# Substitutions in a minibinder against an SgcJ/EcaC family oxidoreductase

The target, an SgcJ/EcaC family oxidoreductase from Paracoccaceae: MRPMIAAAALLALSACASDMGMPGAMDGIADSSARFEAAFNAGDADALAALYTADAVALPPGAARVEGRDAIRDLWQGVFDSGVSDLNLTTESIRDNGANATELGRLTLTAPDGIGGRVTAYGKYIVLWERDGEGVWRLKWDIWNTQEGPG

The starting 71-residue minibinder: SDEEIREVLQLKAAFFAEIARTGDPNTPRARRLYRELKEQLKRLQRANPDRPALSFQINILLQVIDRIISQ

In silico complex, binder last:
């Protein structure tokens, strides 16, 4: 009996093992989005910025781009000082490209309404996600803008 | 500038005070304050492209006042 069959089986098993050891984009992005929501809702700018890549770029509407983890931390710290809360991220679609993925999504948050209550604000976003060598998905490019309603 | 921000905060306070006083976001004074506040918020945003946290706050306030008026 020739050993060629055993070699093919080993290659197939090796490929399966390496794929099963790394989280897919859908599950990894869901985990990182939950951490993003938690950090945002805790007002923890350091934790929030850590969810971005070191060379990340945020593209806020009406302002210049924000480059790098430190500047992104400062952005979110200033945002938390405004009293926004209750961030909820909803993924609409993901295009998975292996070690990176593109997400289209929508968001809600609440803000003080100026008369003792709170109002829901609505937005939409695209994120380019990047998986690191540890299997953690981080935001590399982050763009969002506002919308008038639940959409 | 800090002076421009102060002016916008005064308009914001006047707008919300008018609604609190009357219970009506559609009085002639409330509508004038809304239009002026909206215009000044957009000007402040354009004048400060290097202040992304301020821009975020402006975008939220624009949504808030639009929502109040559309009630």
């Amino acid at each position: 009996m020739r050993p060629m069959i055993a070699a093919a089986a080993l290659l197939a098993l090796s490929a399966c093992a390496s794929d099963m050891g790394m989280p897919g984009a859908m599950d990894g992005i869901a985990d990182s989005s939950a951490r993003f929501e938690a950090a945002f809702n805790a007002g923890d700018a350091d934790a929030l910025a850590a969810l971005y890549t070191a060379d990340a770029v945020a593209l806020p509407p009406g302002a210049a781009r924000v480059e790098g983890r430190d500047a992104i931390r400062d952005l979110w710290q200033g945002v938390f000082d405004s009293g926004v809360s209750d961030l909820n991220l909803t993924t609409e679609s993901i295009r998975d490209n292996g070690a990176n993925a593109t997400e289209l999504g929508r968001l809600t948050l609440t803000a003080p309404d100026g008369i003792g209550g709170r109002v829901t604000a609505y937005g939409k976003y695209i994120v380019l996600w990047e998986r690191d060598g540890e299997g953690v998905w981080r935001l590399k490019w982050d763009i969002w803008n506002t919308q008038e309603g639940p959409g | 500038s800090d002076e421009e921000i102060r002016e916008v905060l005064q308009l914001k306070a006047a707008f919300f005070a008018e609604i609190a006083r009357t219970g009506d976001p559609n009085t002639p004074r409330a509508r004038r304050l809304y239009r002026e506040l909206k215009e000044q918020l957009k000007r402040l945003q354009r004048a400060n492209p290097d202040r992304p946290a301020l821009s975020f706050q402006i975008n939220i306030l624009l949504q808030v006042i639009d929502r109040i008026i559309s009630q």

All structures and outcomes here came from prediction, and none was checked by experiment.

The binder's third helix lay across a largely hydrophobic target surface formed by helical L75, W76 and V79 and strand residues L109, V119, A121 and W144. Target loops around P61, D113 and Q147 bordered the site. Each variant was made from the baseline, the best design up to that point, and compared with it. Substitutions always refer to the binder.

1. S55Y+N59L+I60W was predicted to bind far worse and gave no reliable pose. In the baseline's third helix, S55 hydrogen-bonded to the backbone of target P61 and G62, N59 also bonded to target P61, and I60 grazed the hydrophobic surface. Lost hydrogen bonds and added bulk were both plausible causes.

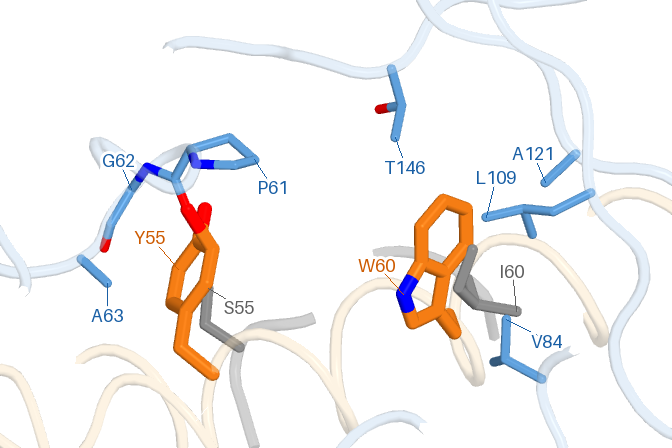
S55Y and I60W near target P61, G62, V84 and L109, with old side chains in gray, new ones in orange and target residues in blue. These views use one predicted model apiece and draw its polar contacts as dashes; the text follows the consensus of the predictions, so the two can differ.

2. P52N+F56K was predicted to be very harmful, leaving the placement uncertain. Binder P52 had rested against target P60, V66 and L75, and F56 against target W76, V79, V84, L109 and W144. Polar or charged groups probably suited these nonpolar surfaces poorly.

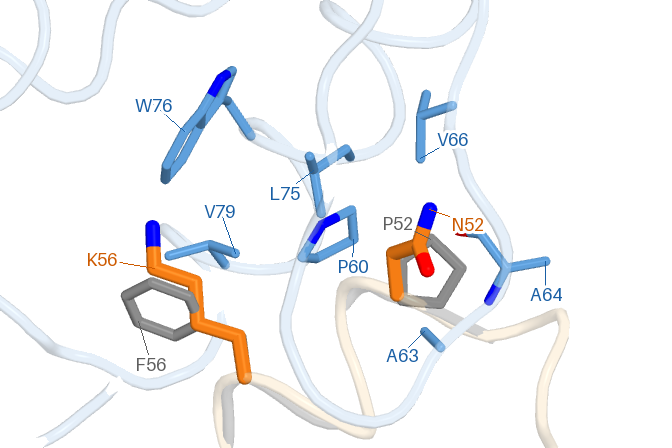
P52N and F56K, overlaid on the earlier pose, near target P60, V66, L75, W76 and V79.

3. P49G+F56L was predicted to bind worse. Binder G49, in the loop before the third helix, preserved the backbone hydrogen bond to target A64. Leucine kept target W76, V79 and W144 and gained P61, but lost V84 and L109. Either the smaller side chain or a more flexible loop could have been responsible.

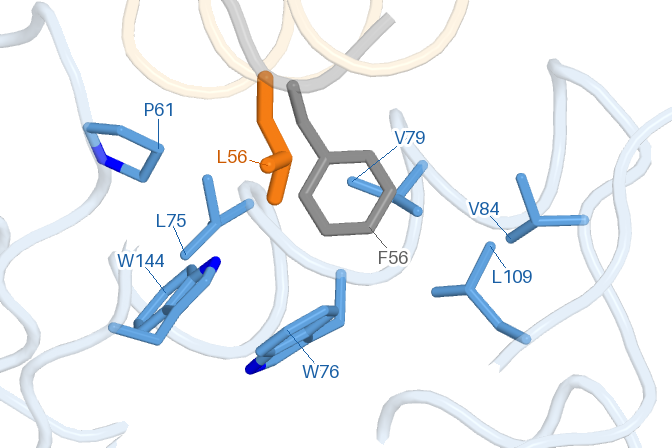
F56L among target P61, W76, V79 and W144.

4. R31K was predicted to be harmless, with no real gain. Neither side chain at this second-helix position made steady contact with the target, and the charge was conserved. The starting design remained the baseline.

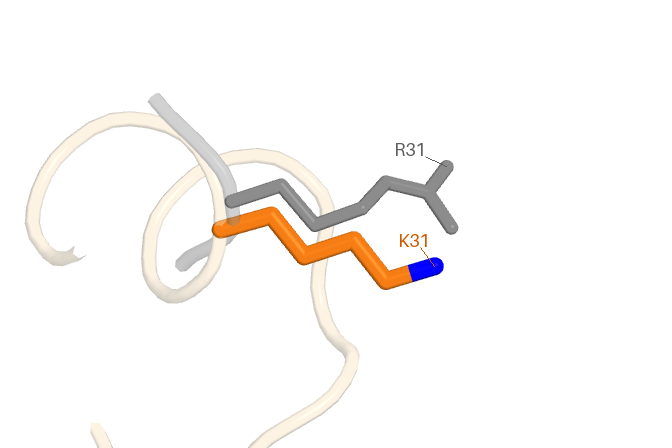
R31K, with no target residue close enough to show.

5. P52M alone was predicted to be very harmful, and no dependable pose emerged. Methionine is hydrophobic, so nonpolar character was evidently insufficient. Proline's compact ring may have fitted against target P60, V66 and L75 while also shaping the start of the third helix.

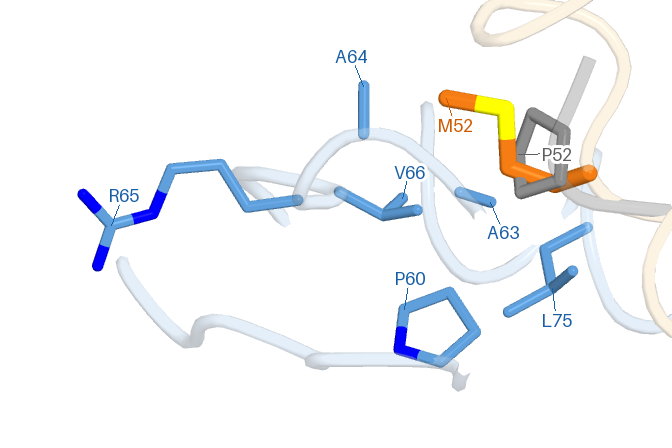
P52M beside target P60, V66 and L75.

6. With P49L+P52N+Q63M, the binder was predicted to bind far worse and could not be placed with confidence. Methionine could not reproduce the hydrogen bond from binder Q63 to the backbone of target Y122. However, losing P52 had already been costly on its own, so the other substitutions could not be judged.

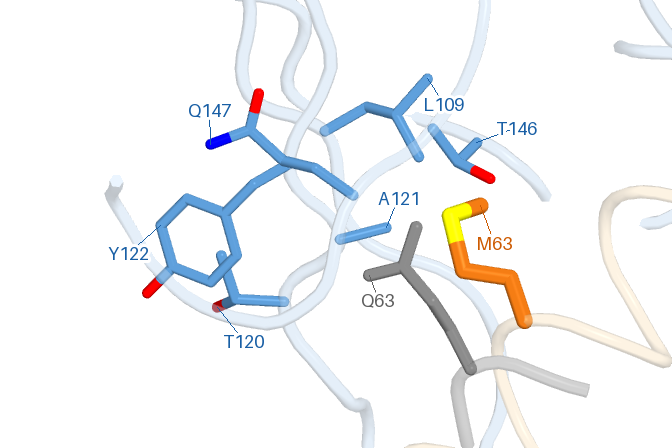
Q63M near target A121, Y122, T146 and Q147.

7. R51H+I60R was predicted to be very harmful, again without a trustworthy pose. Binder loop residue R51 had no steady target contact, whereas I60 lay close to target V84, L109, A111 and A121. A long, charged side chain in that nonpolar space seemed the likelier cause.

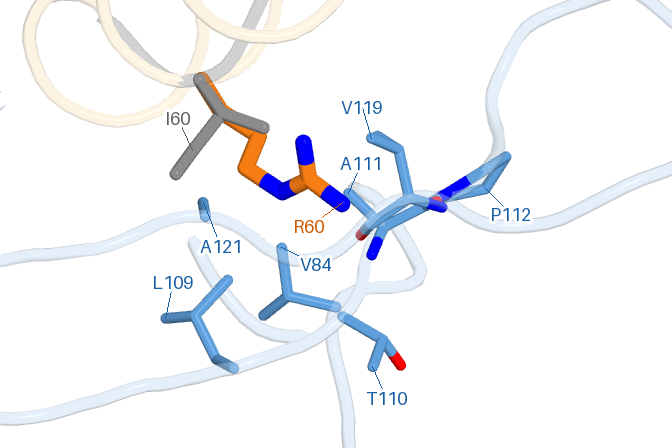
I60R, superimposed on the earlier pose, near target V84, L109, A111 and A121.

8. A17G+Q40R+N59E was predicted to bind better and became the baseline. Only position 59 touched the target: asparagine had bonded to the P61 backbone and packed on T146, while glutamate packed on P61 and bonded to T146. Its longer reach may have suited threonine's hydroxyl, though its effect was not isolated. Binder I60 gained packing on target L109, and F56 traded target V84 and L109 for P61, suggesting that the same trade did not explain variant 3.

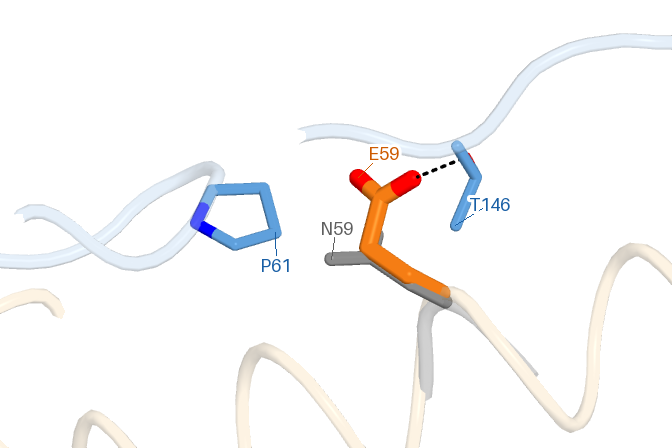
N59E beside target P61 and T146.

9. Q45T+Q63Y was predicted to make little difference and was not kept. Position 45, in the second helix, only brushed target G62 before and after. Tyrosine retained packing on target A121 and a bond to the Q147 backbone, and added packing on T146 while giving up the Y122 bond. Position 63 apparently had room for a ring.

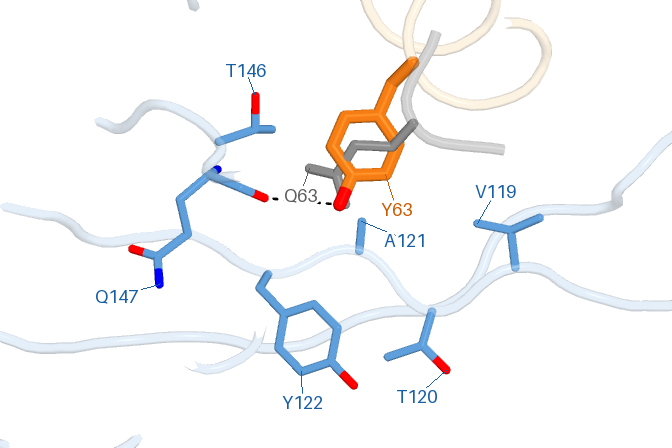
Q63Y near target A121, Y122, T146 and Q147.

10. P52F+Q57R was predicted to bind far worse, with no credible placement. Binder Q57 had bonded to the backbone of target G78 and packed on S82. Arginine may have disturbed this, but the loss of proline, as in variant 5, could have sufficed.

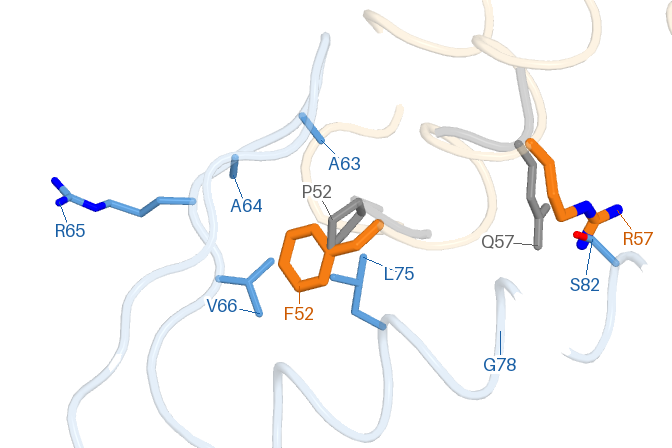
P52F and Q57R near target V66, L75, G78 and S82.

11. R67Q was predicted to be helpful and was carried forward. Near the end of the third helix, arginine had packed on target V119 and bonded to the T120 backbone, whereas glutamine bonded to the backbone of target G149. In the first helix, K12 now engaged target P112 and D113, and F16 exchanged target G114 for V119. The shorter, neutral side chain may have let the binder settle differently.

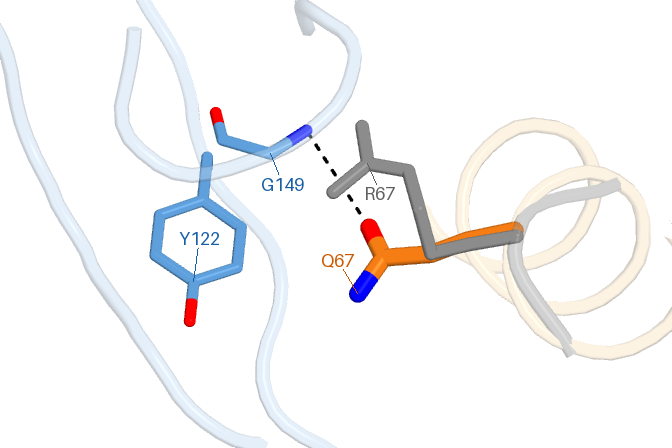
R67Q near target Y122 and G149, with the old binder overlaid on the new pose.

12. F16L was predicted to be harmful. Phenylalanine had covered target D113, I115 and V119, but leucine reached only G114 and I115, and binder K12 lost its hold on the same target loop. The larger ring probably helped seat the first helix.

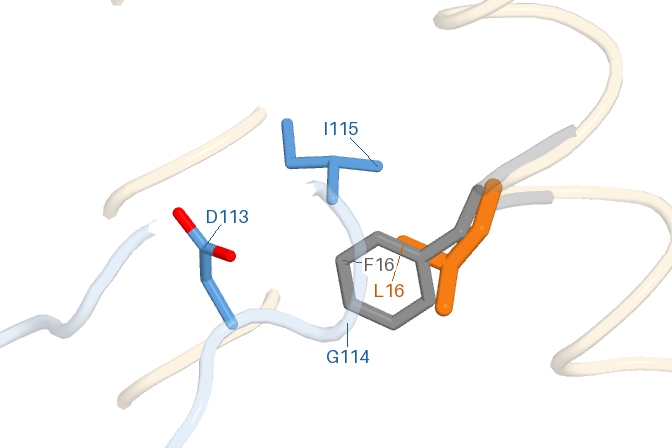
F16L near target D113, G114 and I115, with the old binder superimposed on the new pose.

13. K12Y+Q57V was predicted to bind better, making it the new baseline. Like lysine, tyrosine bonded to the backbone of target P112 and packed on D113, while valine kept glutamine's contact with target S82. Binder A13 gained target G114, Q63 regained target A121, and Q67 bonded to the target T120 backbone. A more rigid side chain at 12 may have steadied the interface, but neither substitution was tested alone.

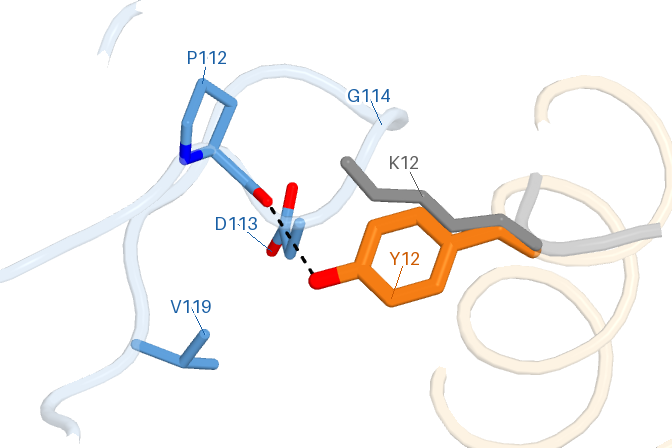
K12Y beside target P112, D113, G114 and V119.

14. N26G was predicted to leave binding essentially unchanged and was not adopted. This binder loop position had no steady target contact with either residue.

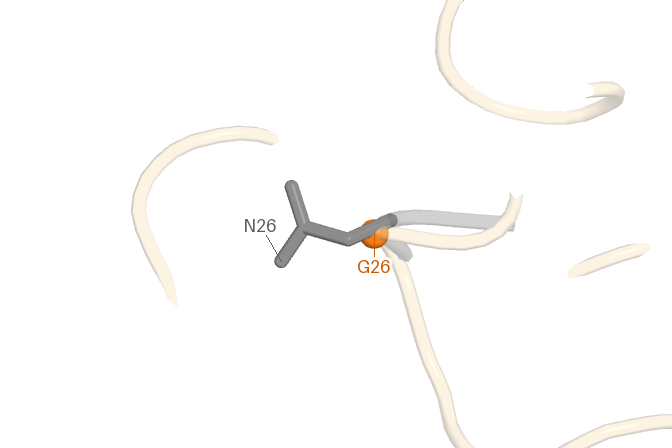
N26G, with no target residue near enough to draw.

15. S55F was predicted to bind worse. The ring packed on target G62 and A63 but gave up serine's hydrogen bonds to the P61 and G62 backbone. Packing apparently could not replace these bonds, consistent with variant 1, which carried tyrosine here.

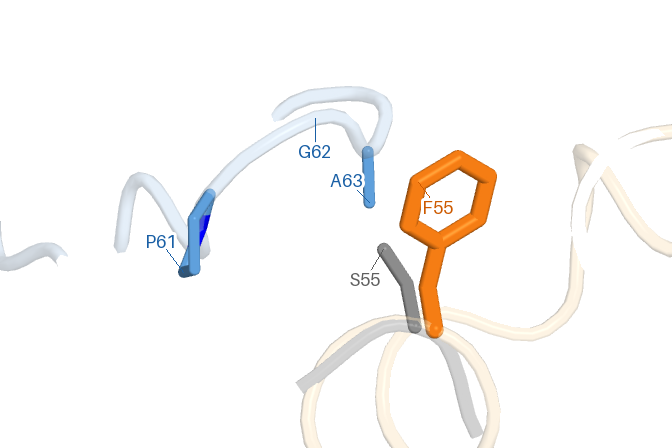
S55F against target P61, G62 and A63.

16. D50N+Q63S+V64L was predicted to be harmless but no more, so the baseline stood. Binder loop position 50 still only grazed target A64. Serine kept the target T146 contact and Q147 backbone bond but lost A121, which leucine picked up alongside target V119. These shifts may have offset each other.

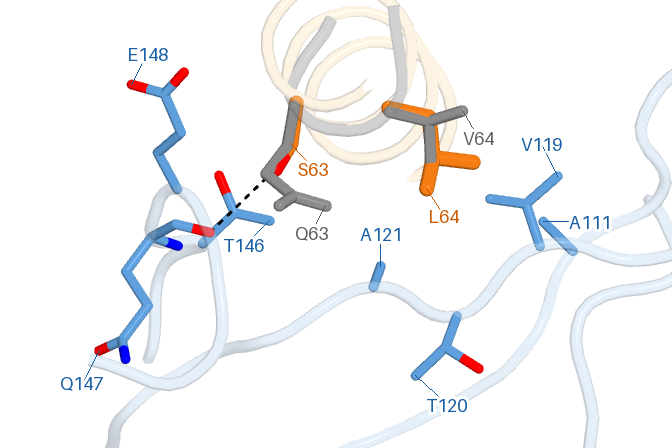
Q63S and V64L near target V119, A121, T146 and Q147.

The best design was variant 13, carrying K12Y+A17G+Q40R+Q57V+N59E+R67Q. It had a confidently modelled interface and was predicted to bind far better than the start.

Its sequence: SDEEIREVLQLYAAFFGEIARTGDPNTPRARRLYRELKERLKRLQRANPDRPALSFVIEILLQVIDQIISQ

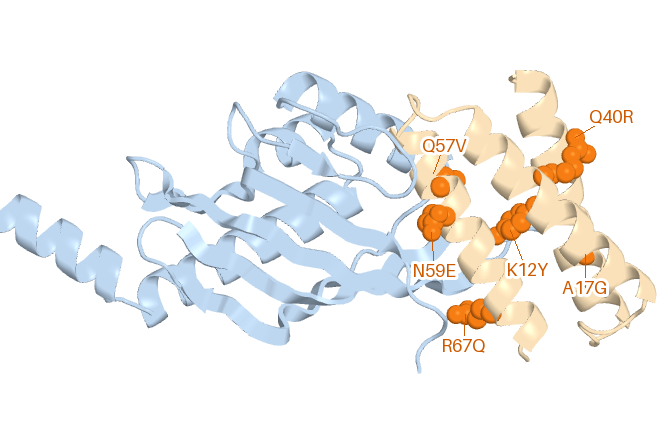
The final complex, with the target in pale blue, the binder in pale orange and side chains that differ from the start as orange spheres.

The predictions favored a third helix anchored by proline at 52 against target P60, V66 and L75, and a small hydrogen-bonding serine at 55 against the target P61–G62 backbone. Nonpolar F56 and I60 covered the hydrophobic center, although neither was varied alone. In the first helix, phenylalanine at 16 was preferred over leucine beside target D113, I115 and V119.

At the edges, glutamine was favored over arginine at binder position 67, and position 63 appeared tolerant. Binder Y12, V57 and E59 were supported only in combination with other substitutions. The predictions argued against replacing P52 or putting a ring at 55 and, less directly, against charge at 56 or 60 and extra bulk at 60.